Q: The target is S-adenosylmethionine decarboxylase proenzyme, with this sequence: MKALGKHIIIELWGCDREMLDSQEVVEKALVEATEKCNATLLKVVTHKFAPQGVSGVAVIAESHISIHTWPELGYAALDIFTCGNADPYNGIPVFKEYFRASKANIMEIKRGVNFD

The binder is a nanobody, which starts as: QVQLVESGGGSVQAGGSLRLSCAASGSTFSIRTAGWFRQAPGKEREGVAALLTGATAKYYADSVKGRFTVSLDNAKNTVYLQMNSLKPEDTALYYCAAAKKYGYKALLPEKYDYWGQGTQVTVSA

Predicted structure:
Amino acid sequence: MKALGKHIIIELWGCDREMLDSQEVVEKALVEATEKCNATLLKVVTHKFAPQGVSGVAVIAESHISIHTWPELGYAALDIFTCGNADPYNGIPVFKEYFRASKANIMEIKRGVNFD
Amino acid sequence: QVQLVESGGGSVQAGGSLRLSCAASGSTFSIRTAGWFRQAPGKEREGVAALLTGATAKYYADSVKGRFTVSLDNAKNTVYLQMNSLKPEDTALYYCAAAKKYGYKALLPEKYDYWGQGTQVTVSA
């Protein structure tokens, strides 16, 4: 089955509350995950919420990585969408390590199926 | 192209402070990572502090954490290194560097595309 790209939805549980609440840590994780996925980072944008939580997007030449954190739940919702030679699965260990996650659930969706 | 010019070096007694400046000119819109490095006589060049230009992330060597602060003034295209509580072991030639890519190992000199000529910092006991 031909597809234009892979899109993985990642659920991280058991995360470190302070790491999830750090805008700086989220930015560093997005930058490193992009590199490990063999992708090209074009822009990183994050927002820190009161009283807690961070949203972030890495715009990559191959599509994007996004994240929203719930420090109060030890939970992060991520997605990694890549095309070309990038491998979105290489991002999973990066986020697990930065956030010290104890559990990860992953779902893959192929995008642009049957484009031929 | 990008040119980097450091200033603000000098001699200071231990416990003192200095602020280094790095003025960037040229195609500065393409810079994604800016950093400060230092090299003491007989030692390898080492990363001191770095930042990502469109973000809040900052990187520091363990030896300077809590004493040095890197910052950016986008309007002036200038990166600063505020150095407080200076020690004799901080004596070195300090270099400003810039990269066109966002770098996750921002304290590694091989990640950088542009370099200044350096400014001397000397800390006496």

How does it sit on the target?

A: The structures and binding effects are computed rather than measured, and may be mistaken. Numbering runs sequentially along each chain, not by an antibody scheme.

Two binder loops meet a mostly helical patch. In CDR2, T56 and A57 hydrogen-bond to target E27, the K58 backbone bonds to target E24 and K28, and A57 and Y59 rest against K28. In CDR3, Y102 touches target L41, while Y104 lies across target V31, E32, E35 and K36.

Q: What does Y59→D do in CDR2?

A: Predicted binding is essentially unchanged, so the starting design stays. The aspartate trades packing against target K28 for a salt bridge with it. Binder A57 and Y102 gain contacts, while K58 loses its backbone bond to target E24. These changes may roughly cancel.

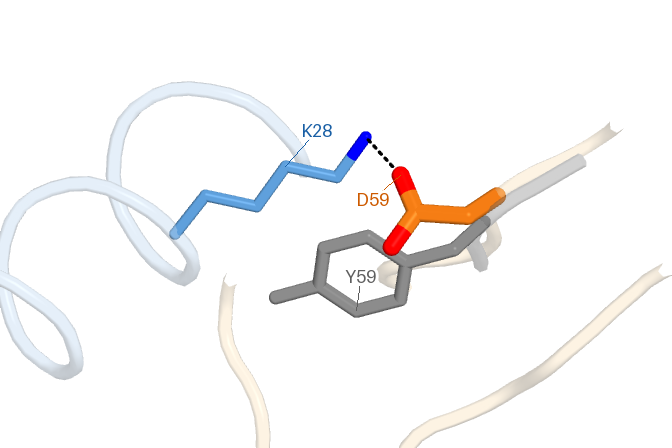
Y59→D beside target K28, with the old side chain gray, the new one orange and the target blue. Only one of the repeated predictions is pictured each time, with dashes for its possible hydrogen bonds; the text counts only contacts that most of the models share.

Q: What about A57→L with Y102→D?

A: Predicted affinity falls sharply, and neither is kept. Binder A57 normally sits against target E27 and K28, and Y102 against L41, but this candidate has no reliable placement. Crowding at 57 or a charge beside the target leucine could be responsible.

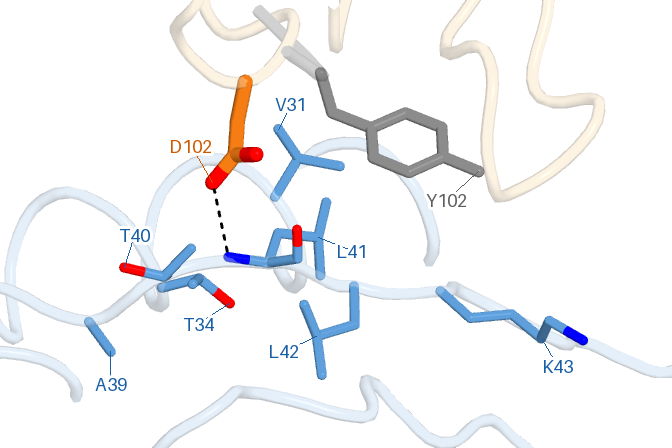
Y102→D with nearby target residues, including V31, L41 and K43.

Q: And Y59→F together with Y102→K?

A: This candidate scores far below the start and is dropped. Phenylalanine keeps the ring that meets target K28, while lysine replaces the ring beside target L41 with a flexible, charged chain. The modelled complex is too uncertain to show which matters.

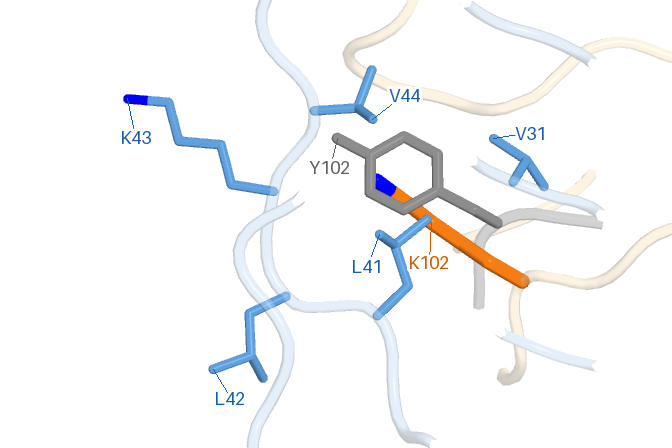
Y102→K near target V31 and L41 through V44.

Q: How do L52→A and Y59→L fare?

A: They are predicted to weaken binding greatly, so the start stands. Binder L52 only grazes target V31, and Y59 leans on target K28. Shrinking both might remove support from CDR2, but there is no dependable arrangement to inspect.

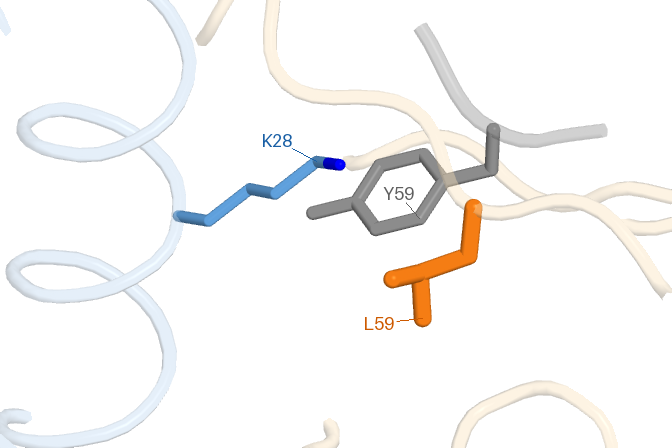
Y59→L beside target K28.

Q: What happens with Y104→S in CDR3?

A: Predicted binding is improved, and this becomes the best design so far. Serine gives up much of the tyrosine's broad contact but still touches target E32, and it hydrogen-bonds to target E35 through both backbone and side chain. A small hydroxyl-bearing residue seems to suit this acidic spot better than a large ring.

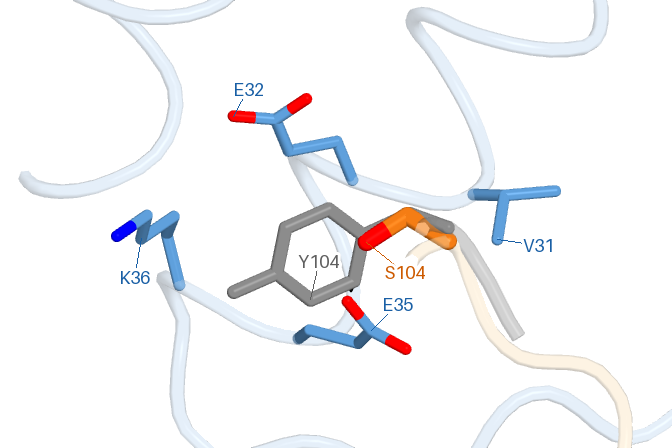
Y104→S against target V31, E32, E35 and K36.

Q: With S104 in place, what does L108→R do?

A: It leaves predicted binding about the same and is not adopted. Neither side chain at this CDR3 position makes lasting contact with the target, so the added charge has no evident partner there.

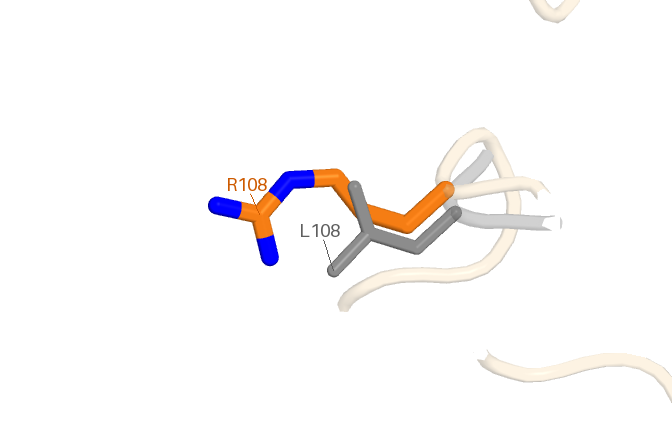
L108→R, with no target residue close enough to draw.

Q: What about K101→R and G103→L, also in CDR3?

A: Predicted affinity rises, and both are carried forward. Position 101 has no stable target contact either way, and 103 only brushes target V31 and E35 before and after. The gains appear elsewhere: binder Y102 now reaches target V31 and K43, and T56 meets target Q23. Replacing a flexible glycine may steady the loop, though neither substitution can be credited alone.

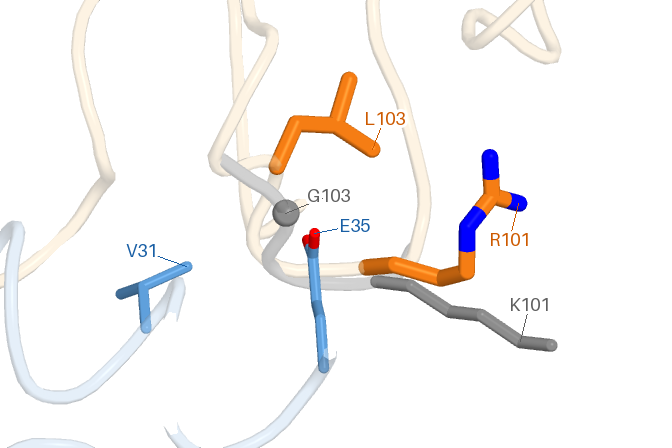
G103→L and K101→R, with target V31 and E35.

Q: How does T56→Y combined with S104→N compare?

A: It scores far below the best design so far and is set aside. Tyrosine keeps the packing and backbone bond at 56 but loses threonine's side-chain hydrogen bond to target E27. N104 still bonds to target E35, though no longer through its backbone, and binder Y102 slips off target V31. Losing a bond at each glutamate plausibly contributes.

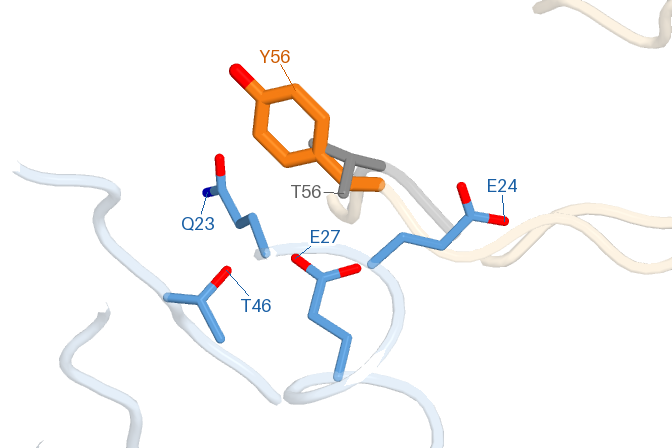
T56→Y among target Q23, E24, E27 and T46.

Q: And T28→I in the binder's CDR1, paired with L108→R?

A: Predicted binding is effectively unchanged, and neither is retained. Neither position engages the target consistently, with the old side chains or the new.

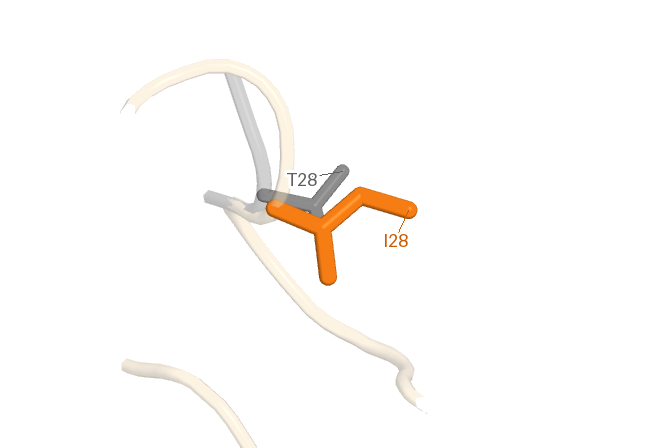
Binder T28→I, with no target residue in drawing range.

Q: What does Y59→Q do by itself?

A: It is predicted to destabilize the complex severely, so tyrosine stays. The binder no longer has a well-defined placement. Glutamine offers target K28 neither a ring to lie against nor the negative charge of aspartate, which may explain why aspartate is tolerated and glutamine is not.

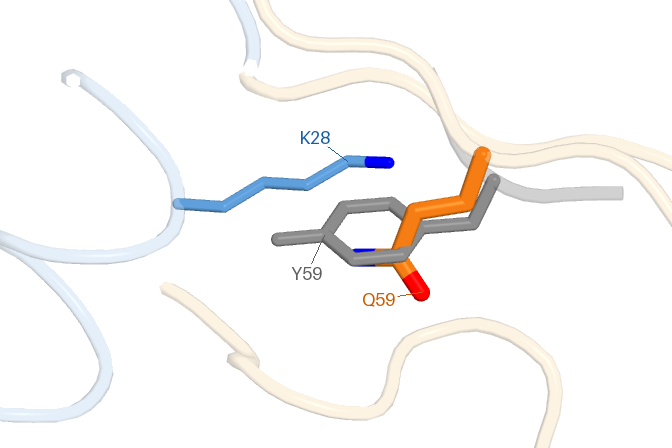
Y59→Q next to target K28.

Q: What about A55→L in CDR2?

A: This is predicted to strengthen binding, and it joins the best design so far. Alanine hardly reaches target E27, whereas leucine packs against both E27 and V44. Binder T56 gains a hydrogen bond to the backbone of target E24, although Y102 loses touch with target K43. The longer nonpolar side chain probably fills space that alanine leaves open.

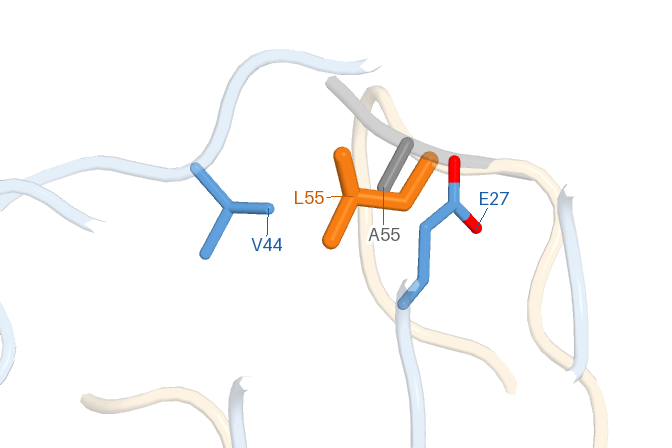
A55→L with target E27 and V44.

Q: How do R32→P and Y59→V fare on that binder?

A: Predicted binding is greatly reduced, and both are discarded. Valine scarcely reaches target K28. Binder T56 and K58 lose their bonds to target E24, and Y102 loses a contact with target V44. Position 32 in CDR1 has no steady target contact, but proline could alter that loop, so the loss cannot be assigned to valine alone.

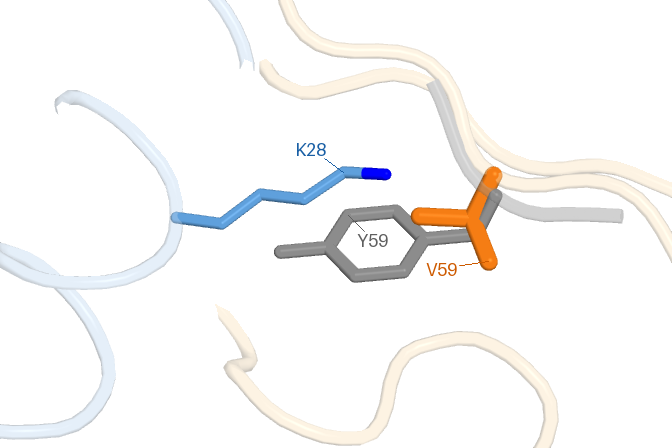
Y59→V beside target K28.

Q: What follows from R101→Q?

A: Predicted affinity holds about level, and R101 remains. Neither residue has a persistent target partner. Arginine therefore looks dispensable, which hints that G103→L matters more in the earlier pair.

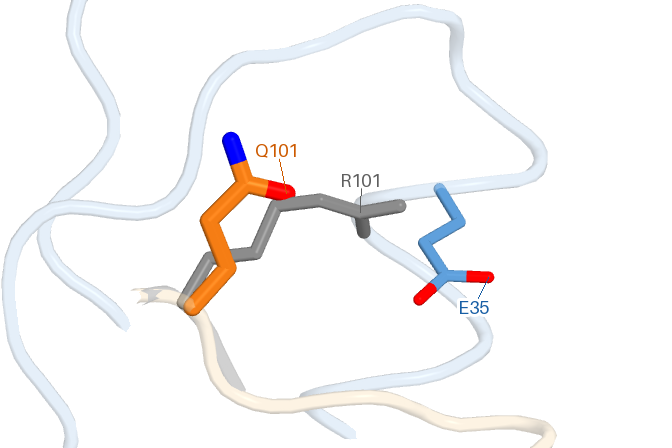
R101→Q with target E35.

Q: And L55→F?

A: Predicted affinity falls steeply, so leucine is kept. Phenylalanine still touches target E27 and V44 and adds V31, and binder L52, A57 and S104 gain packing too. However, T56 loses contact with target Q23, and both T56 and K58 lose their hydrogen bonds to target E24. The ring may shift CDR2 at a cost that the extra packing cannot repay.

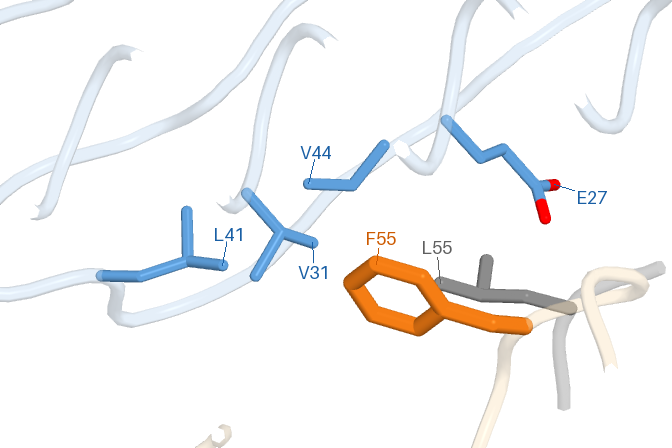
L55→F among target E27, V31, L41 and V44.

Q: What about L55→Y with R101→K?

A: The pair is predicted to weaken binding greatly and is not taken up. No trustworthy placement emerges. Since position 101 tolerates glutamine and position 55 fares poorly with phenylalanine, the likelier cause is a ring replacing leucine against target E27 and V44.

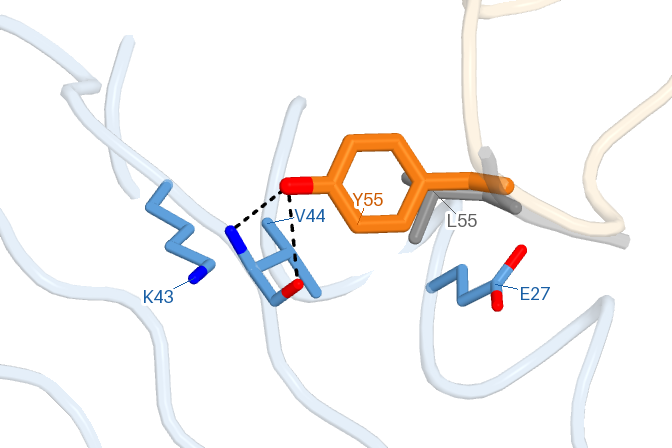
L55→Y near target E27, K43 and V44.

Q: How does a candidate with Y59→N and Y102→L do?

A: It scores far below the best design so far, so both tyrosines stay. Asparagine makes only glancing contact with target K28. Leucine preserves the packing against target V31 and L41 but misses V44. Each shorter side chain covers less of the target, and either could contribute.

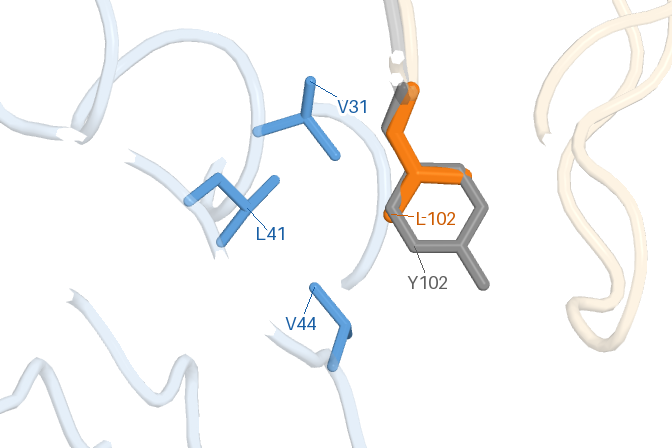
Y102→L facing target V31, L41 and V44.

Q: What does T53→V do?

A: Predicted binding is about unchanged, and threonine stays. Although this position is in CDR2, neither residue keeps contact with the target, so exchanging a hydroxyl for a methyl group appears to matter little.

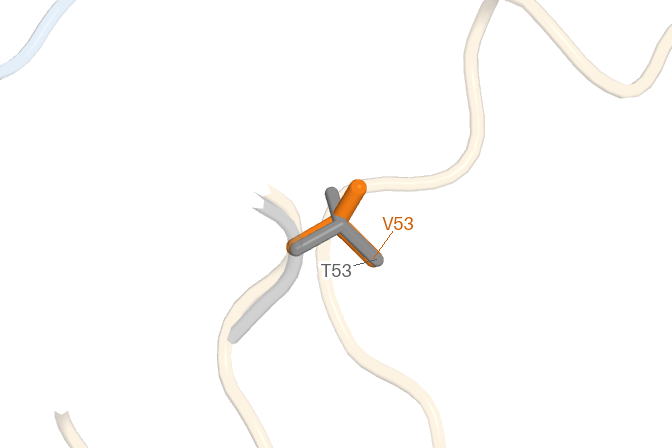
T53→V, with no target residue near enough to show.

Q: And A57→G?

A: Predicted binding is reduced, so alanine is retained. Glycine keeps the backbone bond to target E27 but loses the packing against target K28, and binder K58 loses its backbone bond to target E24. Alanine's methyl group probably supplies both contact and some restraint on the loop.

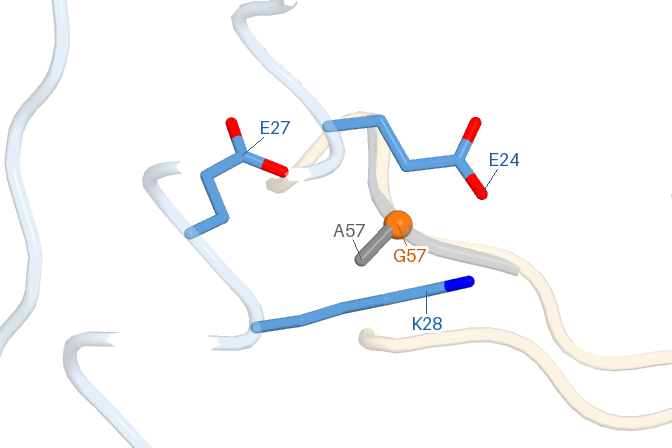
A57→G with target E24, E27 and K28.

Q: Which design comes out best overall?

A: The one carrying A55→L, K101→R, G103→L and Y104→S. It scores far above the start, and its interface is predicted with confidence. Its sequence is: QVQLVESGGGSVQAGGSLRLSCAASGSTFSIRTAGWFRQAPGKEREGVAALLTGLTAKYYADSVKGRFTVSLDNAKNTVYLQMNSLKPEDTALYYCAAAKRYLSKALLPEKYDYWGQGTQVTVSA

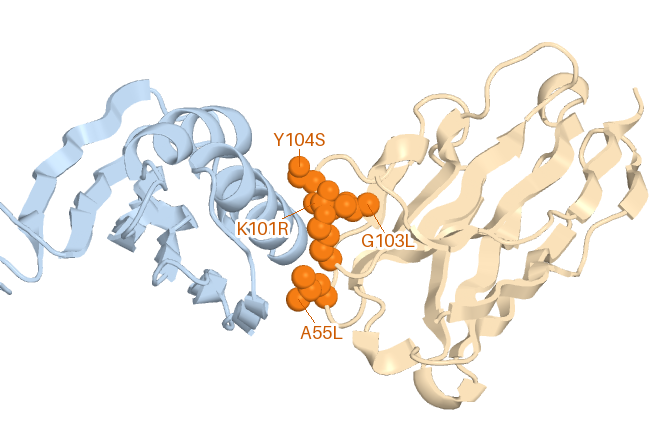
The whole final complex, with the target pale blue, the binder pale orange and the side chains that differ from the start as orange spheres.

Q: What does this target want from a binder?

A: The predictions favor a CDR2 whose residues 56 to 58 hydrogen-bond to target E24, E27 and K28. They favor leucine at binder position 55 to reach target V44, threonine at 56 to bond with E27, and alanine at 57 to rest against K28. At 59, tyrosine packs against that same lysine, and a salt-bridging aspartate does about as well in the starting design.

In CDR3, they favor tyrosine at 102 across the nonpolar target residues V31, L41 and V44, and serine at 104 bonded to target E35. Leucine at 103 may help indirectly, though it is never assessed alone. Binder K105 remains close to the like charge of target K36, with untested consequences.

The predictions argue against aromatic rings at 55, glycine at 57 and glutamine at 59. Other uncharged replacements at 59 and all the replacements tried at 102 also fare poorly, though only as parts of pairs. The substitutions at binder positions 28, 53 and 108 make little difference. Added packing is favored where it leaves the CDR2 hydrogen bonds intact.